# Designing a minibinder against thioredoxin

The target is thioredoxin from an unclassified Coraliomargarita.

Target sequence: MKNIHHIQSASELDTIIQHSTQPVVVDYWAPWCGPCKALNPILESAADELGDEAIIAKVNIDEHPQLARKNDVGSIPTLFYFNKGRIRHRSTGITDRSGIVTRVRSYATASEPQAV

Starting binder: DERRRRARAILREAEAEFREVLRTARSFEEAKEEFYRLAREYGAEVREIFPDVLDADEAKSFIGQRLYRVAVRDEEFWERMERQ

All structures and binding effects here are computational predictions, with no experimental measurement behind them.

## Candidate 1

The binder takes threonine in place of Asp55, methionine in place of Gln65 and phenylalanine in place of Ala71. Of the three, only Gln65 steadily touches the target, resting on Trp32 and hydrogen-bonding to the Ile76 backbone. Do these substitutions help or hurt predicted binding?

Neither, so the starting design remains the baseline. Met65 lies against the target's Trp32 and Pro35, Phe71 reaches its Pro65, and Thr55 has no lasting contact. Added nonpolar contact may offset the lost hydrogen bond.

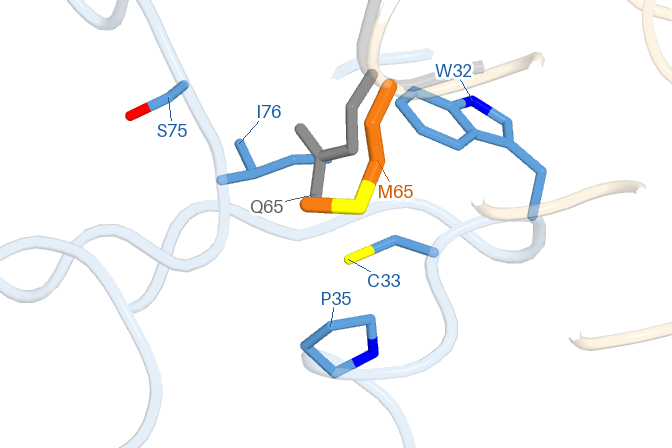
Methionine (orange) in place of the binder's Gln65 (gray), with target residues Trp32, Pro35 and Ile76 (blue). Only one of the repeated predictions is pictured each time, with dashes for its possible hydrogen bonds; some don't hold up in repeat predictions, and the text doesn't count them.

## Candidate 2

Asparagine goes in place of both Gln65 and the noncontacting Ala71, and lysine in place of Glu75. Gln65 meets the target's Trp32 and Ile76, while Glu75 forms a salt bridge with its Arg69. Does this variant enhance binding?

No, it reduces predicted binding. Asn65 only grazes the target's Trp32 and Ile76, Lys75 scarcely reaches Arg69, and Asn71 has no steady partner. The binder's Val72 also leaves the target's Gly74. Asparagine may be too short for the backbone hydrogen bond, though no substitution is tested alone.

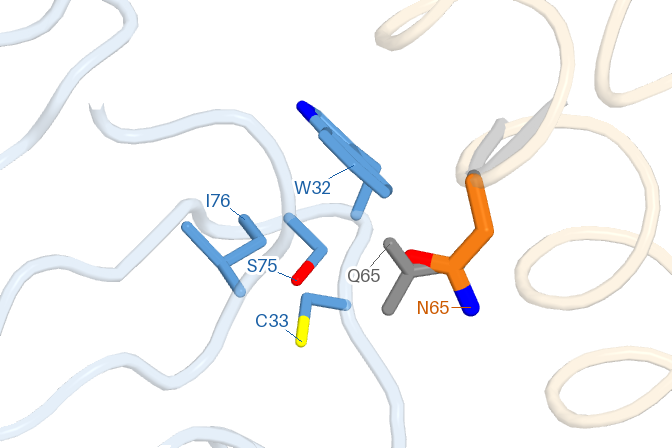
Asparagine in place of Gln65, near the target's Trp32 and Ile76.

## Candidate 3

Tyr68, on the binder's third helix, sits against the target's Trp32, Ile61, Gly74 and Ser75 and hydrogen-bonds to the Val73 backbone. With glutamine in place of Tyr68, which way would predicted binding move?

Sharply downward. The model finds no reliable placement for the binder. Glutamine can form hydrogen bonds, but probably lacks the reach and broad ring needed to fill this site.

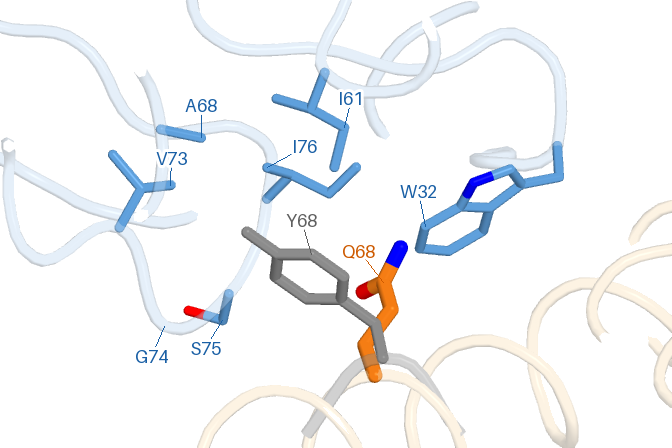
Glutamine in place of Tyr68, overlaid on the baseline's pose near the target's Trp32, Ile61 and Val73.

## Candidate 4

Phe35, on the binder's second helix, leans on the target's Trp32. Is leucine in place of Phe35 a good idea or a bad one for binding?

A bad one, as predicted binding drops. Leu35 still touches the target's Trp32, while the binder's Val72 loses contact with Gly74. The contacts explain little, but a flat aromatic ring may fit the tryptophan better than a smaller, branched side chain.

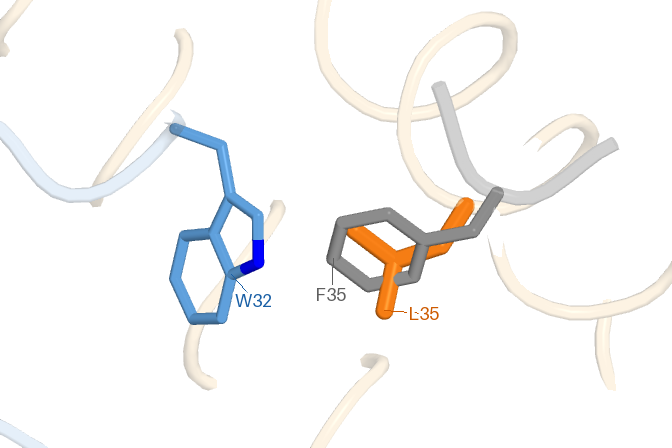
Leucine in place of Phe35, beside the target's Trp32.

## Candidate 5

Trp78, on the binder's fourth helix, covers the target's Pro65, Gln66 and Arg69. Does histidine in place of Trp78 help or hurt?

Neither, in the prediction, and the baseline stands. His78 keeps contact with the target's Arg69 and hydrogen-bonds to Gln66, perhaps compensating for no longer covering Pro65. The binder's Val72 again leaves the target's Gly74, suggesting that this contact alone matters little.

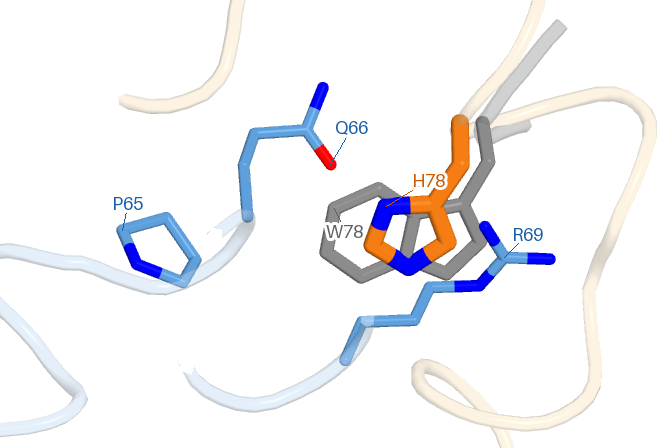
Histidine in place of Trp78, with the target's Pro65, Gln66 and Arg69.

## Candidate 6

The binder's Gln65 touches the target's Trp32 and hydrogen-bonds to its Ile76 backbone. Does histidine in place of Gln65 enhance binding?

Yes, it enhances predicted binding, and this design becomes the baseline. His65 retains the hydrogen bond while fitting against the target's Trp32, Cys33 and Pro35. Its ring seems to combine glutamine's polar bond with the wider contact that methionine offered.

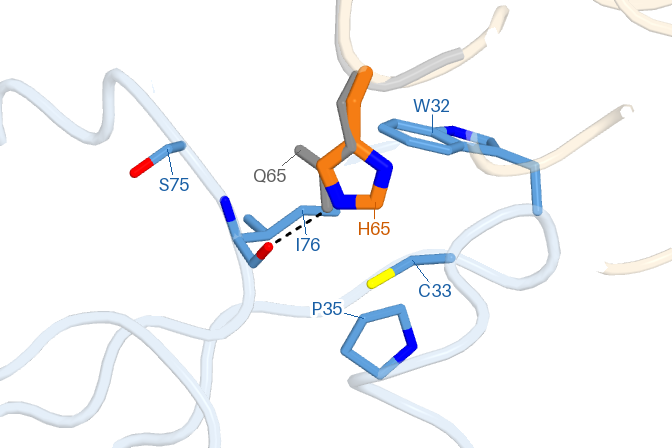
Histidine in place of Gln65, among the target's Trp32, Cys33, Pro35 and Ile76.

## Candidate 7

Phe28, on the binder's second helix, rests on the target's Pro65 and Gln66. If the baseline acquires lysine in place of Phe28, where does predicted binding go?

Steeply downward. Lys28 hydrogen-bonds to the target's Gln66 but gives up the snug contact with both residues. A flexible, charged chain is probably a poor cover for proline's nonpolar ring.

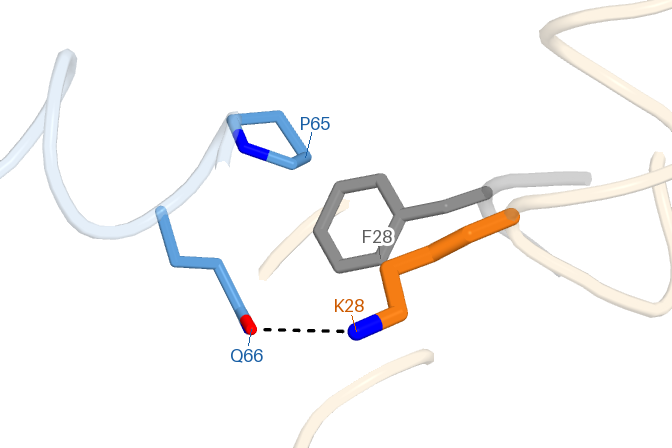
Lysine in place of Phe28, near the target's Pro65 and Gln66.

## Candidate 8

The binder takes leucine in place of Lys32, alanine in place of Glu48 and phenylalanine in place of Val72. Lys32 lies against the target's Asp62, and Glu48 has no steady contact. Val72 touches the target's Gly74 and hydrogen-bonds through its own backbone to Arg69. Good idea or bad?

Good idea: predicted affinity rises, and all three substitutions join His65 in the baseline. Phe72 keeps the backbone bond and spreads across the target's Arg69, Asp72, Val73 and Gly74. Leu32 still meets Asp62, and Ala48 stays out of contact. The broader coverage is a plausible cause, but this candidate cannot divide the credit.

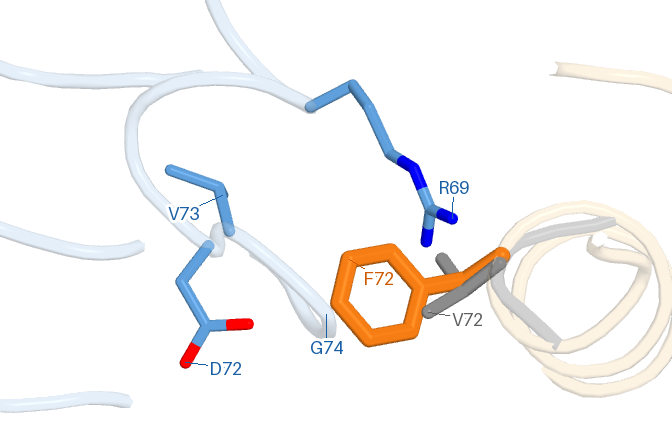
Phenylalanine in place of Val72, with the target's Arg69, Asp72, Val73 and Gly74.

## Candidate 9

Tyr36, on the binder's second helix, touches the target's Trp32 and Asp62 and hydrogen-bonds to the latter. Does phenylalanine in place of Tyr36 help or hurt?

It hurts predicted binding greatly. Phe36 keeps the target's Trp32 but loses Asp62 entirely. Since only a hydroxyl is removed, its hydrogen bond to the carboxylate is probably a key anchor.

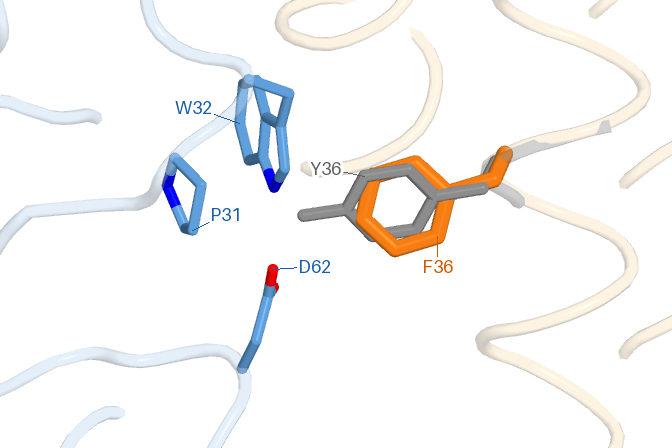
Phenylalanine in place of Tyr36, with the target's Pro31, Trp32 and Asp62.

## Candidate 10

The binder receives leucine in place of Gly64, lysine in place of Phe72 and tyrosine in place of Glu75. Gly64 just brushes the target's Trp32, Phe72 covers Arg69 and the Asp72–Gly74 loop, and Glu75 pairs with Arg69. Does this variant enhance binding?

No, predicted binding falls severely, and no dependable bound arrangement emerges. Leucine may crowd a space that suits glycine, and lysine removes the ring from the target's loop, but the effects cannot be separated.

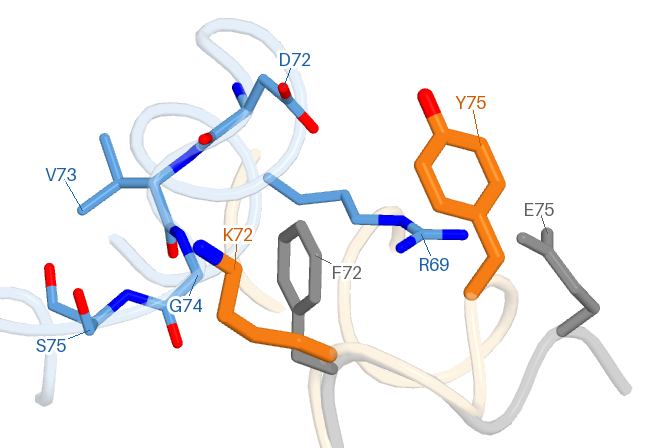
Lysine in place of Phe72 and tyrosine in place of Glu75, overlaid on the baseline's pose near the target's Arg69 and Asp72–Gly74.

## Candidate 11

Suppose the baseline acquires leucine in place of Phe35 and arginine in place of both Ser61 and His65. Phe35 touches the target's Trp32, Ser61 hydrogen-bonds to its Gly34 backbone, and His65 meets Trp32, Cys33, Pro35 and Ile76. Which way would predicted binding move?

Far downward, with the binder's position left uncertain. Leu35 was already unfavorable alone, and the long, charged arginines may fit poorly where compact side chains approached the target's backbone.

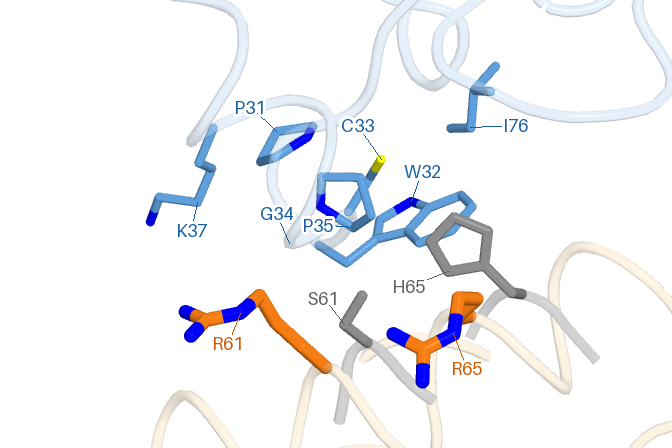
Arginine in place of Ser61 and His65, near the target's Trp32, Gly34, Pro35 and Ile76.

## Candidate 12

Phenylalanine goes in place of both Leu32 and Tyr68, and tyrosine in place of Phe35. Leu32 touches the target's Asp62 and Phe35 its Trp32, while Tyr68 contacts Trp32, Ile61 and Gly74 and bonds to the Val73 backbone. Good idea or bad?

Bad idea: predicted binding collapses, leaving no trustworthy model of the complex. Phe68 lacks the hydroxyl for the backbone bond, and the extra bulk at binder positions 32 and 35 may cause crowding. Any of the three could contribute.

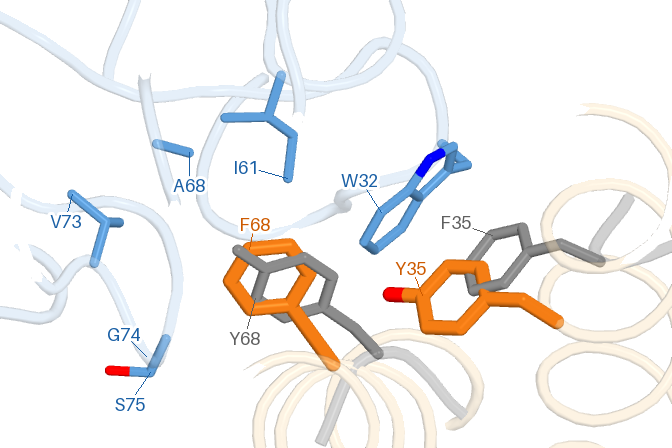
Phenylalanine in place of Tyr68 and tyrosine in place of Phe35, with the target's Trp32, Ile61 and Val73.

## Candidate 13

In the current baseline, Tyr68 still lies against the target's Trp32, Ile61 and Gly74 and hydrogen-bonds to Val73. With His65 and Phe72 now nearby, does glutamine in place of Tyr68 help or hurt?

It again hurts predicted binding severely, and the binder cannot be placed with confidence. The improvements elsewhere apparently cannot make up for this tyrosine.

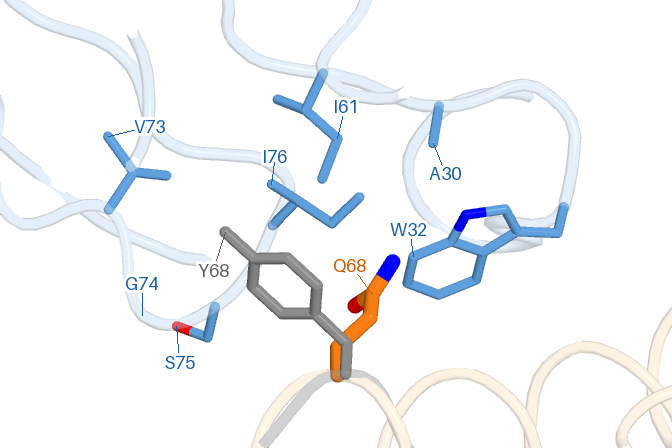
Glutamine in place of Tyr68, overlaid on the baseline's pose beside the target's Trp32, Ile61, Val73 and Gly74.

## Candidate 14

The binder's Phe72 spans the target's Arg69, Asp72, Val73 and Gly74, with a backbone hydrogen bond to Arg69. Does leucine in place of Phe72 enhance binding?

No, it reduces predicted binding. Leu72 touches only the target's Arg69 and Gly74 and loses the hydrogen bond, while the binder's His65 slips off Pro35. This single substitution suggests that the ring's breadth matters beyond simply being nonpolar.

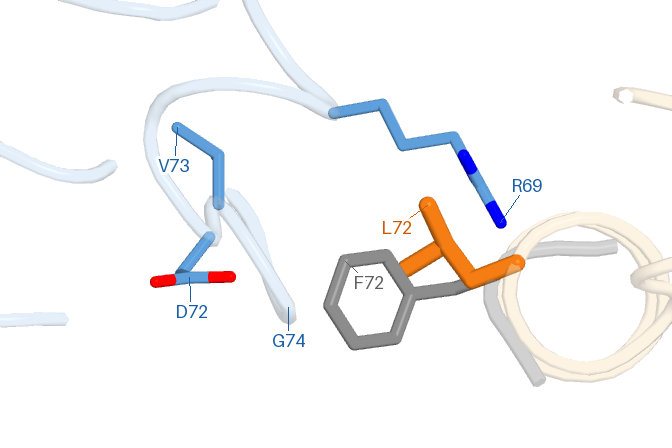
Leucine in place of Phe72, by the target's Arg69, Asp72, Val73 and Gly74.

## Candidate 15

Suppose the binder takes alanine in place of Asp57, proline in place of His65 and arginine in place of Phe72. Asp57 skims the target's Lys37, His65 meets Trp32, Cys33, Pro35 and Ile76, and Phe72 covers Arg69 and Asp72–Gly74. Where would predicted binding go?

A long way down. Arg72 forms a salt bridge with the target's Asp72, bonds to the Val73 backbone and touches Val73 and Gly74, but leaves Arg69. The binder's Ser61 gains a bond to the target's Trp32 backbone. However, Ala57 has no steady contact, and Pro65 retains only Trp32. Proline may also distort the binder's third helix, and together these losses seem to outweigh the new bonds.

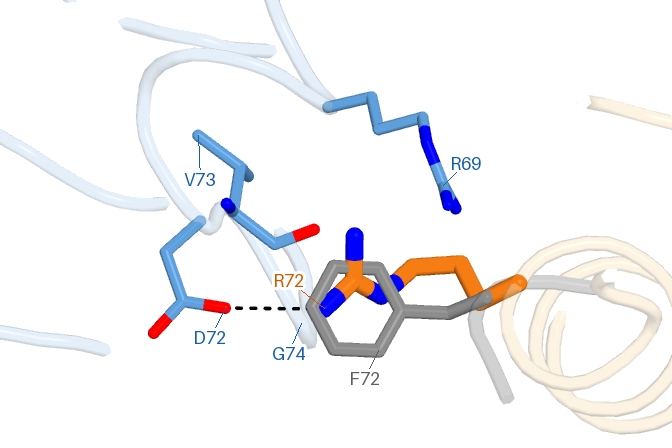
Arginine in place of Phe72, with the target's Arg69, Asp72, Val73 and Gly74.

## Candidate 16

The substitutions are phenylalanine in place of Leu32, methionine in place of Tyr36 and isoleucine in place of Phe72. Leu32 touches the target's Asp62, Tyr36 bonds to Asp62 and leans on Trp32, and Phe72 covers Arg69 and Asp72–Gly74. Good idea or bad?

Bad idea, with a large predicted drop and no convincing docked structure. Met36 cannot supply the hydroxyl, and Ile72 lacks the ring, both losses that were costly alone. The effect of Phe32 remains unknown.

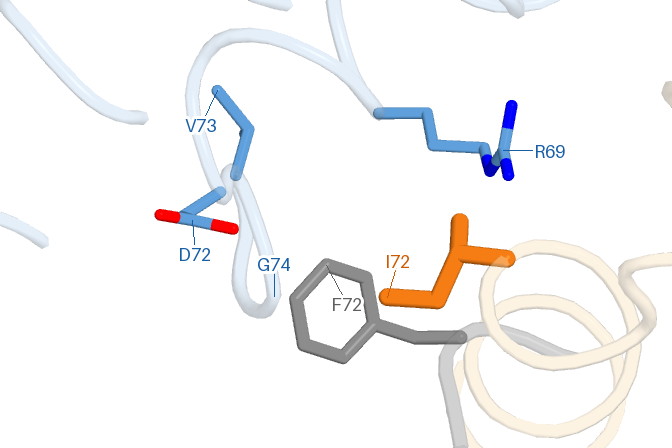
Isoleucine in place of Phe72, near the target's Arg69, Asp72, Val73 and Gly74.

## Candidate 17

Glu75, on the binder's fourth helix, forms a salt bridge with the target's Arg69. Does arginine in place of Glu75 help or hurt?

Neither: predicted binding holds about steady, and the baseline keeps Glu75. Arg75 makes no lasting target contact. The salt bridge appears dispensable, perhaps because water competes for these charges and arginine can turn away.

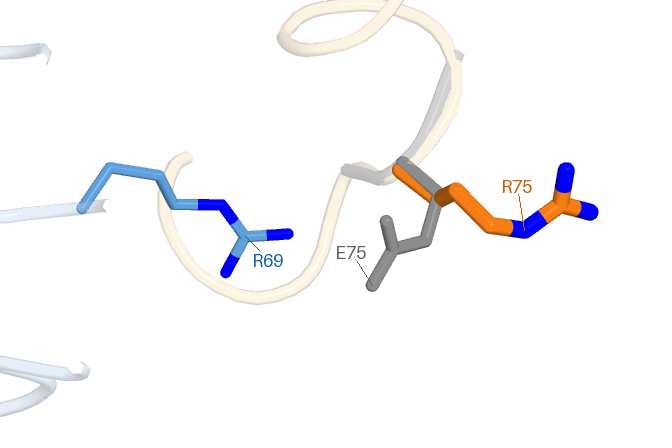
Arginine in place of Glu75, with the target's Arg69.

## Candidate 18

Ser61, on the binder's third helix, hydrogen-bonds to the target's Gly34 backbone. Does aspartate in place of Ser61 enhance binding?

No, it reduces predicted binding. Asp61 keeps the bond, but the binder's His65 loses contact with the target's Pro35. The larger, charged group may nudge the helix or be costly to shield from water.

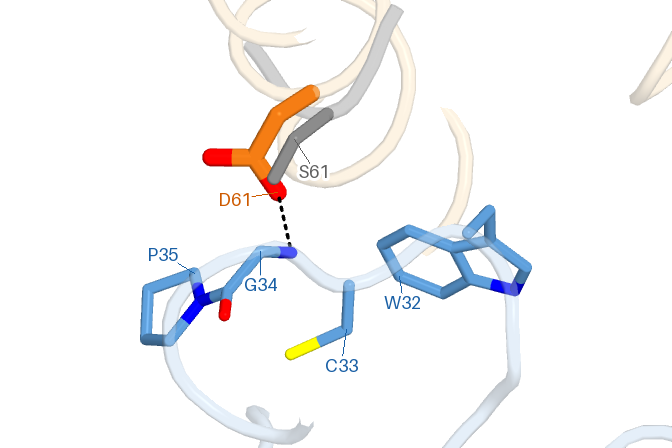
Aspartate in place of Ser61, beside the target's Trp32, Cys33, Gly34 and Pro35.

## The resulting design

The best design is candidate 8, carrying leucine in place of Lys32, alanine in place of Glu48, histidine in place of Gln65 and phenylalanine in place of Val72. It is predicted to bind far better than the starting design, with a confidently modelled interface.

Final binder: DERRRRARAILREAEAEFREVLRTARSFEEALEEFYRLAREYGAEVRAIFPDVLDADEAKSFIGHRLYRVAFRDEEFWERMERQ

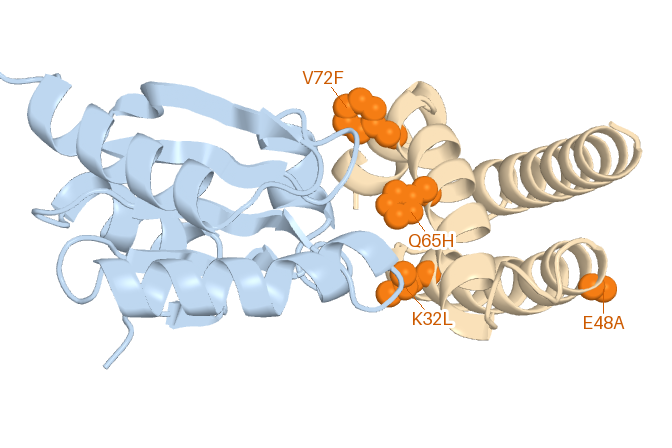
The final complex, with the target pale blue, the binder pale orange and the side chains that differ from the start as orange spheres.

## What this target wants from a binder

The predictions favor aromatic rings around the target's Trp32, supplied by the binder's Phe35, Tyr36, His65 and Tyr68. Three also form hydrogen bonds: Tyr36 to the target's Asp62, His65 to its Ile76 backbone and Tyr68 to its Val73 backbone. Further rings are favored at binder position 28, where phenylalanine covers the target's Pro65, and position 72, where it spans Arg69 and the Asp72–Gly74 loop. Small, neutral serine suits binder position 61, beside the target's Gly34.

Binder positions 75 and 78 look more forgiving, accepting arginine and histidine respectively, while the separate contributions of Leu32 and Ala48 are unresolved.

The predictions argue against removing the hydroxyl of Tyr36, replacing Tyr68 with glutamine, shrinking Phe35 or Phe72 to leucine, and putting lysine at position 28 or aspartate at position 61. They favor side chains that both cover the target's surface and preserve its anchoring hydrogen bonds.